The target is a 6-pyruvoyl tetrahydropterin synthase family protein from an unclassified Thiomonas.

Target sequence: MWKEFSLDSAVRVRRAPQGSAQARLHGQTFRLRLGLSAPLDRVLGWVVDFGDVKTLFRPLFERLDHQPLYEIDGLDDTDTPTLAHWILRACQPQLAAIDAVRLLEADGCGVVAGRAF

Starting minibinder sequence: SNYFDILVPVEKSELESAAQEALDFFEEHGIEVLSYEESEDGTEITIEIVKYDDGEEDYFDIIVRVKNN

In silico complex, binder last:
């Protein structure tokens, strides 16, 4: 298992029980992995020239990393399942081949949105 | 470093030929293959590669997997 993208962001879960740690504003580190699916010939083309794919994702990562995620429309609650689904939905208009997001917390617990890895 | 998982769905009869085509392609283009792993049930082959891009390392898991239908 190789290293994943790391997000260090500010989160809160408004619907969590009052007084719980998750209901309070706090920092959280996530490990993010993007899953794509495509026919072999398209995948081989990407491997040769992957810079365009990375350029599509860079603005998204910049919106999330070190940012107060609860200020983003659709993320009023920034629990891990909500964030994973939001990331998948944000990616797909950029590249429809993206079909999965794995988002892991520091303890190794996490969520998969979309296709199982 | 950046990490990507890429699924290549194939028919059962195409699993090994698709994986071999990918390996031949990587050799032809000078792309470094780090590992080649077959699943225990014989339904997928994972090829791990690394590509160096502008001082960064990009790692790919290319997962050639038999379609489930």

All structures and binding outcomes here come from computation, and none has been measured.

The first mutant is D5Y. Binder Asp5, in the first strand, forms a salt bridge with target Arg33, lies against Phe117 and makes backbone hydrogen bonds to Leu34 and Leu36. The mutant is predicted to bind about as well, so the starting design remains the template, the running best on which each mutant is built. Tyrosine leans on Arg33 and hydrogen bonds to it, which may offset the lost contacts.

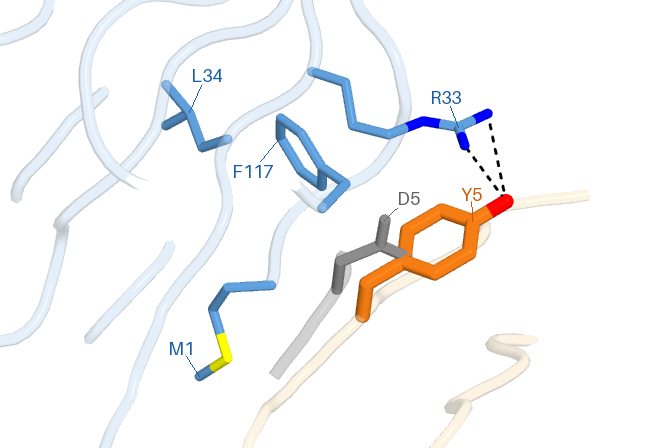
D5Y near target Arg33, Leu34 and Phe117, with the old side chain gray, the new one orange and target residues blue. Here and below, any dashes link polar atoms that lie close in one sampled model; the text goes by what most predictions agree on, which may be fewer bonds.

A18S changes a helix alanine that only grazes target Leu40. It is predicted to stabilize the complex and becomes the template. Serine grazes Leu40 too, so the contacts don't explain the gain.

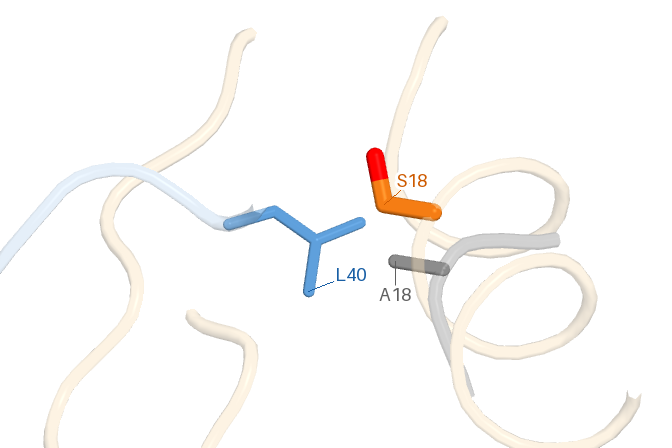
A18S beside target Leu40.

Y3M and L7M both fall in the first strand. Tyr3 rests against target Lys3 and Arg33, while Leu7 touches target Ser37 and Arg115 and makes backbone hydrogen bonds to Leu36 and Ala38. Predicted binding is essentially unchanged, and the template stays. The flexible methionines keep those contacts, with Met3 adding a backbone bond to target Lys3, so neither original side chain seems indispensable.

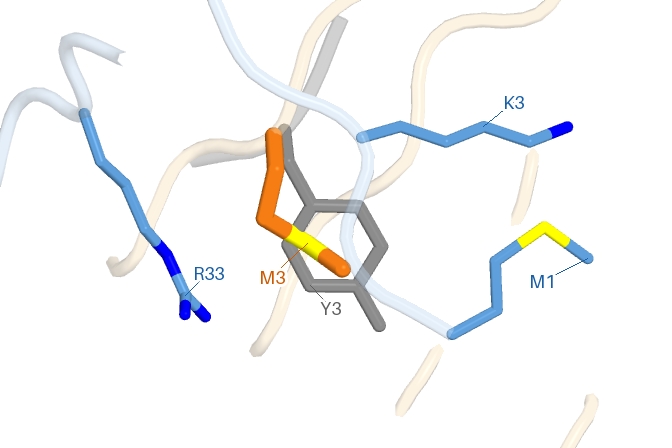
Y3M with target Met1, Lys3 and Arg33.

Next come Y3E, I6E, K51D and R65Q together. Tyr3 contacts target Lys3 and Arg33, and Ile6 sits among target Leu36, Val43 and Trp46. In later strands, Lys51 touches target Val47 and Arg65 brushes target Arg115. This mutant is predicted to bind far worse and is dropped. It has no reliable placement on the target. Burying a charge at position 6 is a plausible cause, though the mutations can't be separated.

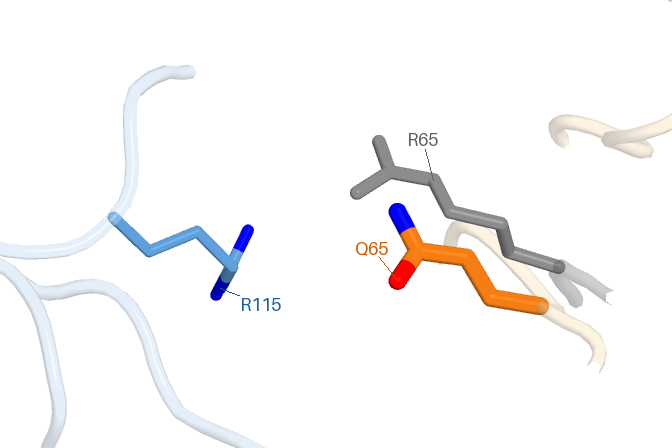
R65Q near target Arg115, with the mutant laid onto the template's pose.

E21Y replaces a helix glutamate that lies against target Leu40. The predicted effect is neutral, and Glu21 stays. The ring reaches target Leu44 as well as Leu40, but the extra coverage apparently adds little.

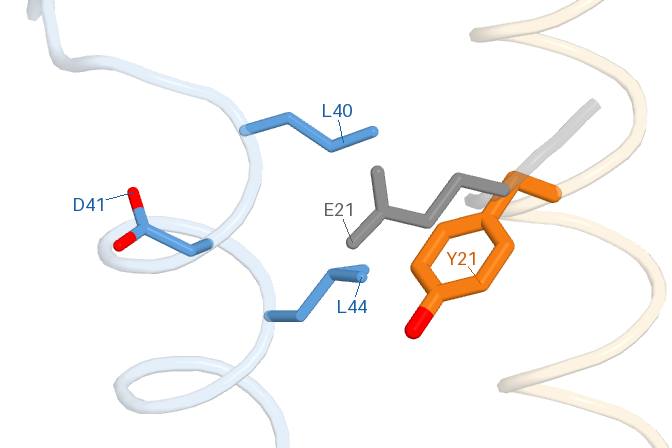
E21Y with target Leu40, Asp41 and Leu44.

F26N and K51Y alter two residues around target Val47, with Phe26 on the binder helix also covering target Leu44. The pair is predicted to destabilize the complex severely and is discarded. No trustworthy bound structure emerges. Polar asparagine may suit this hydrophobic patch poorly, or tyrosine may crowd it.

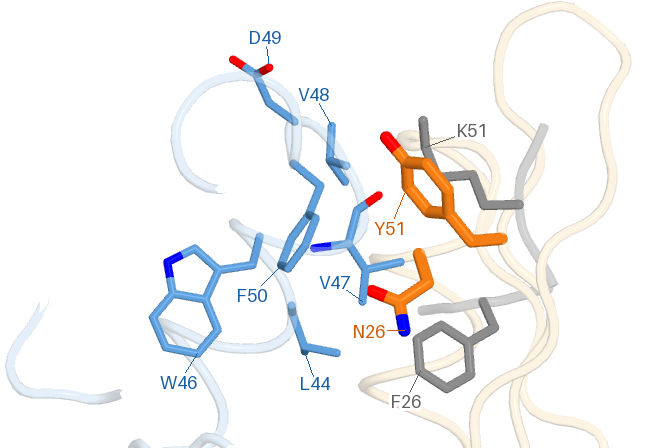
F26N and K51Y near target Leu44, Val47 and Val48, laid onto the template's pose.

The next mutant combines D5K, I6S, E56R and I62Q. Asp5 pairs with the target backbone and touches Phe117, and Ile6 contacts target Leu36, Val43 and Trp46. In the fourth strand, Glu56 skims target Met1 and Ile62 rests on target Val43. It is predicted to bind much worse, leaving the template in place. Its position on the target is uncertain. Two hydrophobic contacts turn polar and a lysine lands near target Arg33 and Arg115, any of which could hurt.

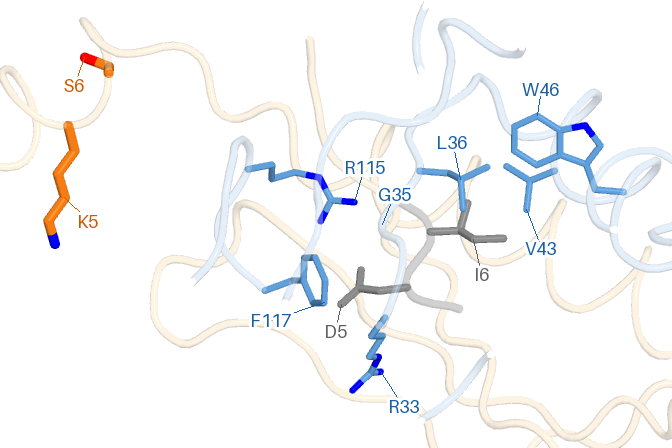
D5K and I6S near target Arg33, Leu36, Val43, Trp46 and Arg115, laid onto the template's pose.

L7F puts a ring where leucine touches target Ser37 and Arg115. It is predicted to bind worse, so leucine stays. Phe7 keeps the backbone bonds and reaches target Phe117, while binder Tyr3 and Asp58 gain contacts with target Lys3 and Lys54, respectively. However, binder Ile6 loses target Leu36, suggesting that the bulk disturbs the neighboring hydrophobic fit.

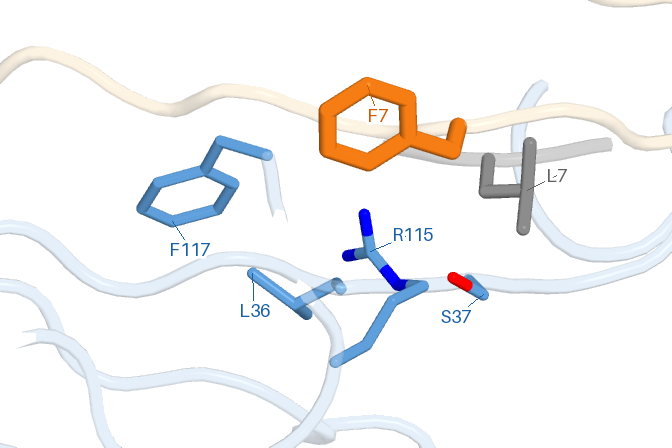
L7F with target Leu36, Ser37, Arg115 and Phe117.

L7Q swaps the same leucine, against target Ser37 and Arg115, for a polar residue. The mutant is predicted to bind about equally well and isn't kept. Glutamine preserves the contacts and hydrogen bonds to Ser37, while binder His29 picks up target Val48. With such polar neighbors, position 7 probably needn't be hydrophobic.

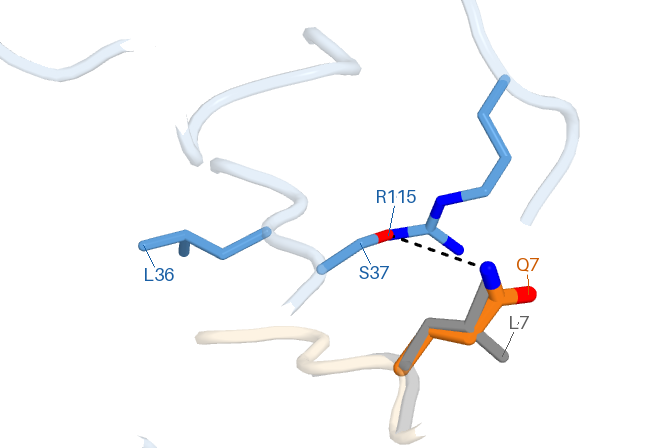
L7Q with target Leu36, Ser37 and Arg115.

S1G, P9I, E21N and D53S arrive together. Ser1 lightly touches target Lys3 and Glu4, Pro9 grazes target Ala38, Glu21 lies on target Leu40, and Asp53 forms a salt bridge with target Lys54. The set is predicted to destabilize the complex and is rejected. Gly1 and Ile9 make no lasting contact, and Asn21 and Ser53 only skim their partners. Binder Asp58 gains contact with Lys54, but several small losses may outweigh that.

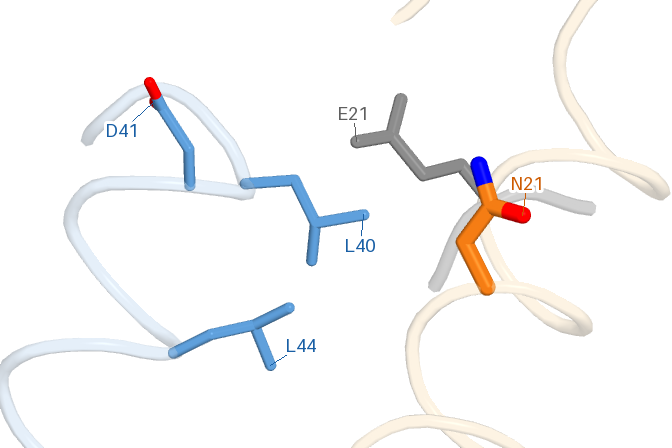
E21N with target Leu40, Asp41 and Leu44.

Another mutant carries D5E, L7Q, A22I and I49A. Asp5 and Leu7 pair with the target strand, helix residue Ala22 brushes target Leu40 and Leu44, and Ile49 in the third strand rests on target Val47. It is predicted to bind worse, and the template holds. Glu5 forms a salt bridge with target Arg33 but loses the backbone bond to Leu34, Gln7 hydrogen bonds to target Arg115, and Ile22 meets target Leu40. Ala49 no longer reaches the target, and binder Phe26, Lys51 and Ile62 lose hydrophobic contacts, although His29 and Phe60 gain some. Looser packing may outweigh the new polar bonds.

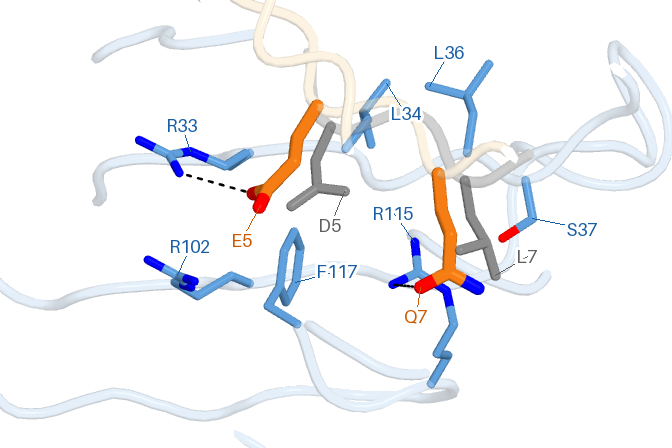
D5E and L7Q with target Arg33, Leu34, Ser37 and Arg115.

D58R reverses the charge of a fourth-strand residue salt-bridged to target Lys54. It is predicted to leave stability about the same, so Asp58 stays. Arginine settles against target Phe50 despite the nearby Lys54, binder Phe60 gains target Val47, and binder Asp53 loses its own bridge to Lys54. Either those bridges are worth little or the new packing compensates.

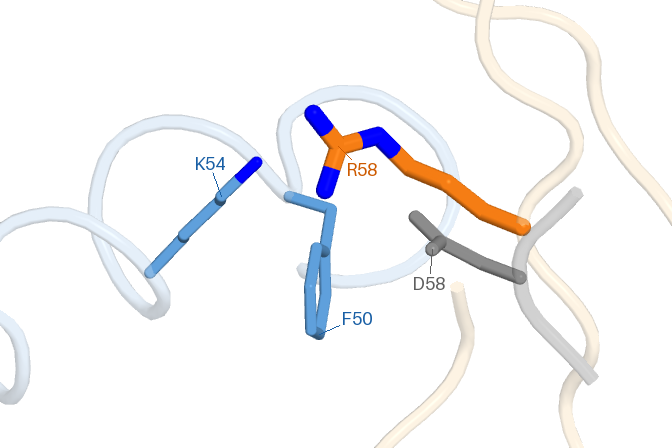
D58R with target Phe50 and Lys54.

L7T and D58N change the leucine against target Ser37 and Arg115 and the aspartate paired with target Lys54. Together they are predicted to bind worse and are set aside. Thr7 keeps the backbone bonds but loses Arg115, Asn58 hardly reaches Lys54, and binder Phe26 and Ile31 come off target Val47. Since position 58 tolerated a charge reversal, the short threonine is the likelier suspect.

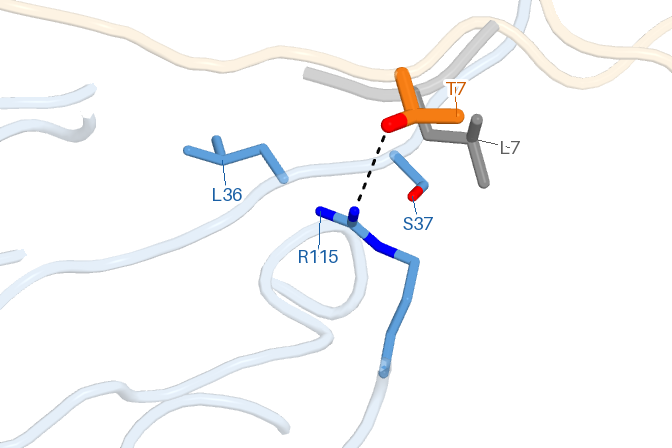
L7T with target Leu36, Ser37 and Arg115.

L7F is now paired with F25Y. Leu7 contacts target Ser37 and Arg115, and helix residue Phe25 covers target Leu44 and Val48. The pair is predicted to destabilize the complex, so the template is unchanged. Tyr25 keeps its contacts, Phe7 trades Arg115 for target Phe117, and binder Ile31 loses target Val47. L7F was unfavorable alone and could account for the result.

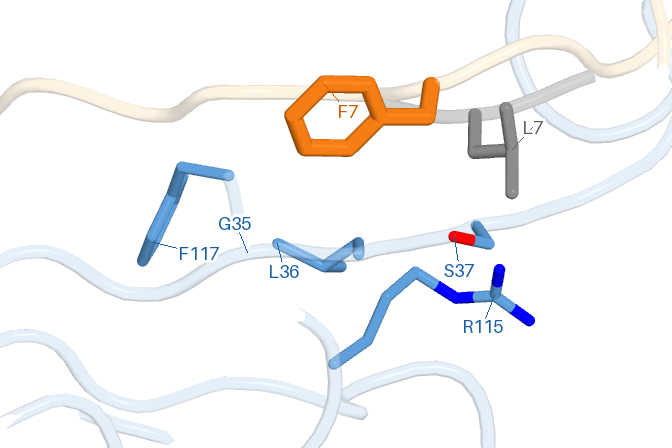
L7F with target Leu36, Ser37, Arg115 and Phe117.

D5N comes with L34V. Asp5 touches target Phe117 and bonds to the backbone of target Leu34 and Leu36, while the binder's own Leu34, in the second strand, has no regular target contact. This mutant is predicted to bind far better and becomes the template. Asn5 keeps the old contacts and adds hydrogen bonding to target Arg115, including a backbone bond. Binder Tyr3 gains target Phe117, and binder Phe4 gains target Lys54. An amide can both donate and accept hydrogen bonds, which may suit this spot, but Val34 could also contribute through the binder's fold.

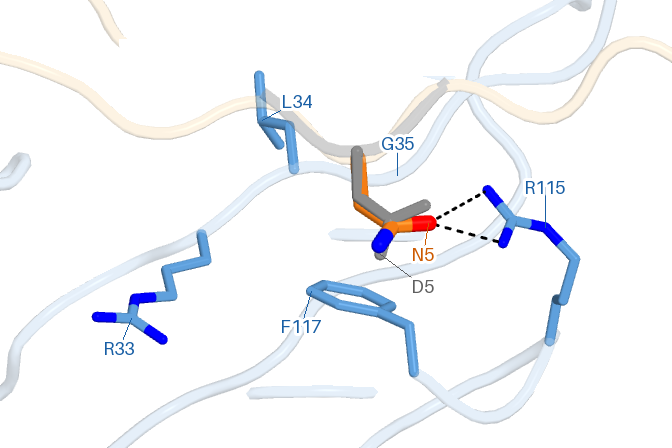
D5N with target Arg33, Leu34, Arg115 and Phe117.

Y3F and I49L are conservative mutations where Tyr3 touches target Arg33 and Phe117 and Ile49 touches target Val47. They are predicted to weaken binding, and neither is kept. Leu49 holds Val47, but Phe3 exchanges Phe117 for target Lys3, and binder Phe4 loses target Lys54. The start of the strand may sit less well.

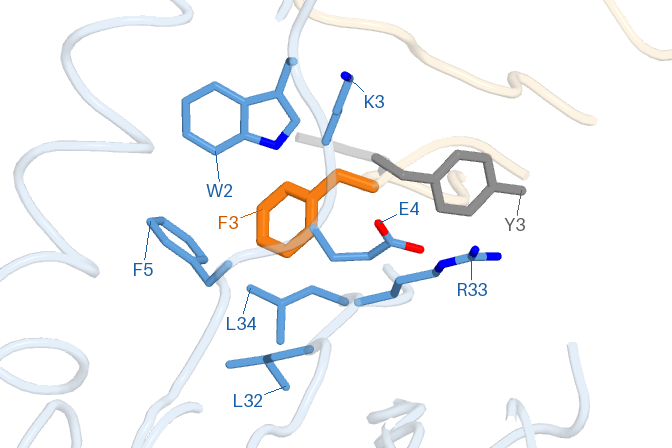
Y3F with target Lys3, Glu4 and Arg33.

I6L, A22M, F26I and I62V reshape the hydrophobic face. Ile6 contacts target Leu36, Val43 and Trp46, Ala22 grazes target Leu40 and Leu44, Phe26 covers target Leu44 and Val47, and Ile62 touches target Val43. The combination is predicted to stabilize the complex and is the new template. Leu6 also reaches target Phe50, and Met22 spans target Leu40, Val43 and Leu44. The smaller Ile26 keeps only Val47, Val62 makes just light contact, and binder Arg65 sits near the like-charged target Arg115. Redistributing the bulk probably improves the fit, though no single mutation can be credited.

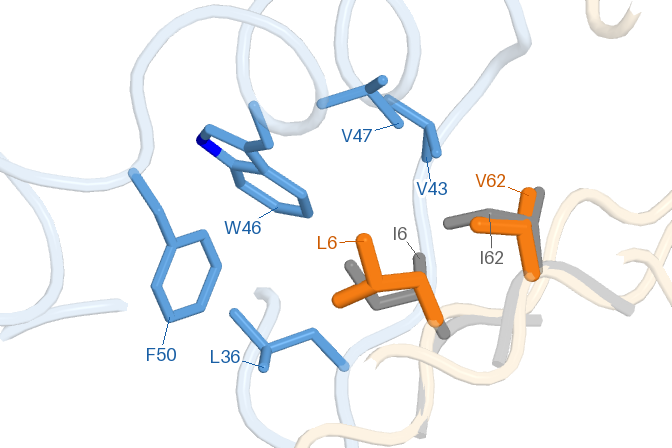
I6L and I62V with target Leu36, Val43, Trp46, Val47 and Phe50.

L6F and D54P follow. Leu6 sits among target Leu36, Val43, Trp46 and Phe50, and loop residue Asp54 touches target Met1. The mutant is predicted to bind much worse and is dropped. Phe6 keeps the same neighbors, but Pro54 leaves Met1, binder Tyr3 shifts from target Arg33 to Lys3 and Glu4, and binder Asn5 loses its bonds to target Arg115. The ring may displace the strand, or proline may strain the loop.

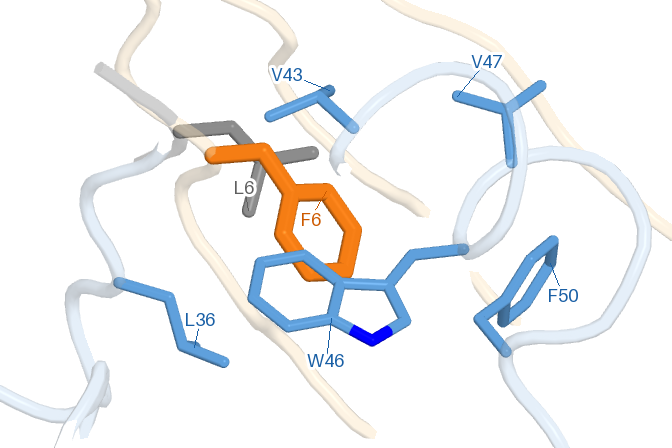
L6F with target Leu36, Val43, Trp46 and Phe50.

L6I, L7T, V8I and D53A change Leu6 in that same pocket, Leu7 against target Ser37 and Arg115, Val8 on target Leu40 and Val43, and Asp53 at its salt bridge with target Lys54. They are predicted to destabilize the complex greatly, so the template stands. Ile8 adds target Pro39 and Thr7 hydrogen bonds to Arg115, but Thr7 comes off Ser37, Ile6 loses target Phe50 and the bridge disappears. Binder Phe4 and Ile26 lose contacts too. A run of beta-branched side chains may fit poorly here.

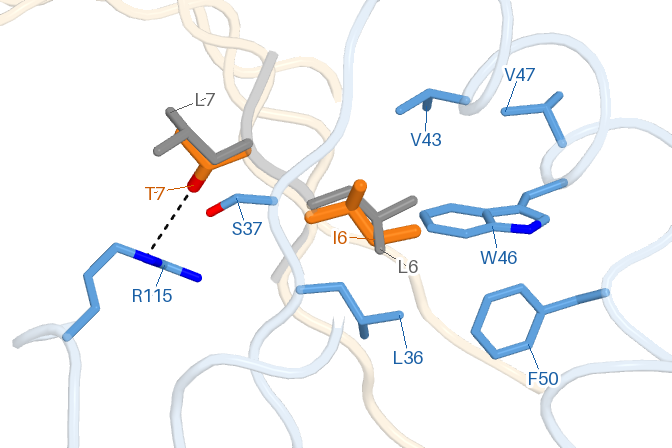
L6I and L7T with target Leu36, Ser37, Phe50 and Arg115.

The best design carries D5N, I6L, A18S, A22M, F26I, L34V and I62V, and is predicted to bind far better than the starting one.

Final sequence: SNYFNLLVPVEKSELESSAQEMLDFIEEHGIEVVSYEESEDGTEITIEIVKYDDGEEDYFDVIVRVKNN

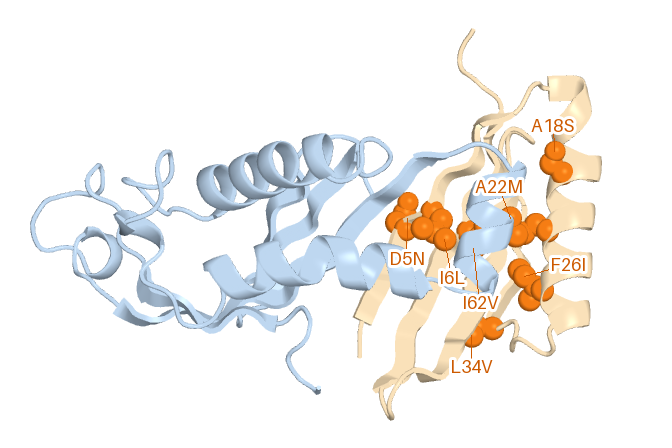
The final complex, with the target pale blue, the binder pale orange and side chains that differ from the start as orange spheres.

The predictions favor a binder strand whose positions 5 and 7 pair with the backbone of target Leu34, Leu36 and Ala38. Asparagine looks best at 5, where it hydrogen bonds to target Arg115. Position 7 accepts leucine, methionine or glutamine, but disfavors phenylalanine and possibly threonine.

Beside that strand, the predictions favor hydrophobic cover for target Leu40, Val43, Leu44, Trp46, Val47, Val48 and Phe50. This comes from binder Phe4, Leu6 and Val8, from Met22, Phe25 and Ile26 on the helix, and from Ile31, Ile49 and Phe60. Polar residues at 6, 26 or 62 and a ring at 6 appear only in mutants predicted to bind far worse, so they are best avoided, though none was tried alone. Salt bridges to target Lys54 seem secondary, and extra contacts offer little predicted benefit if they disturb the strand pairing or the hydrophobic fit.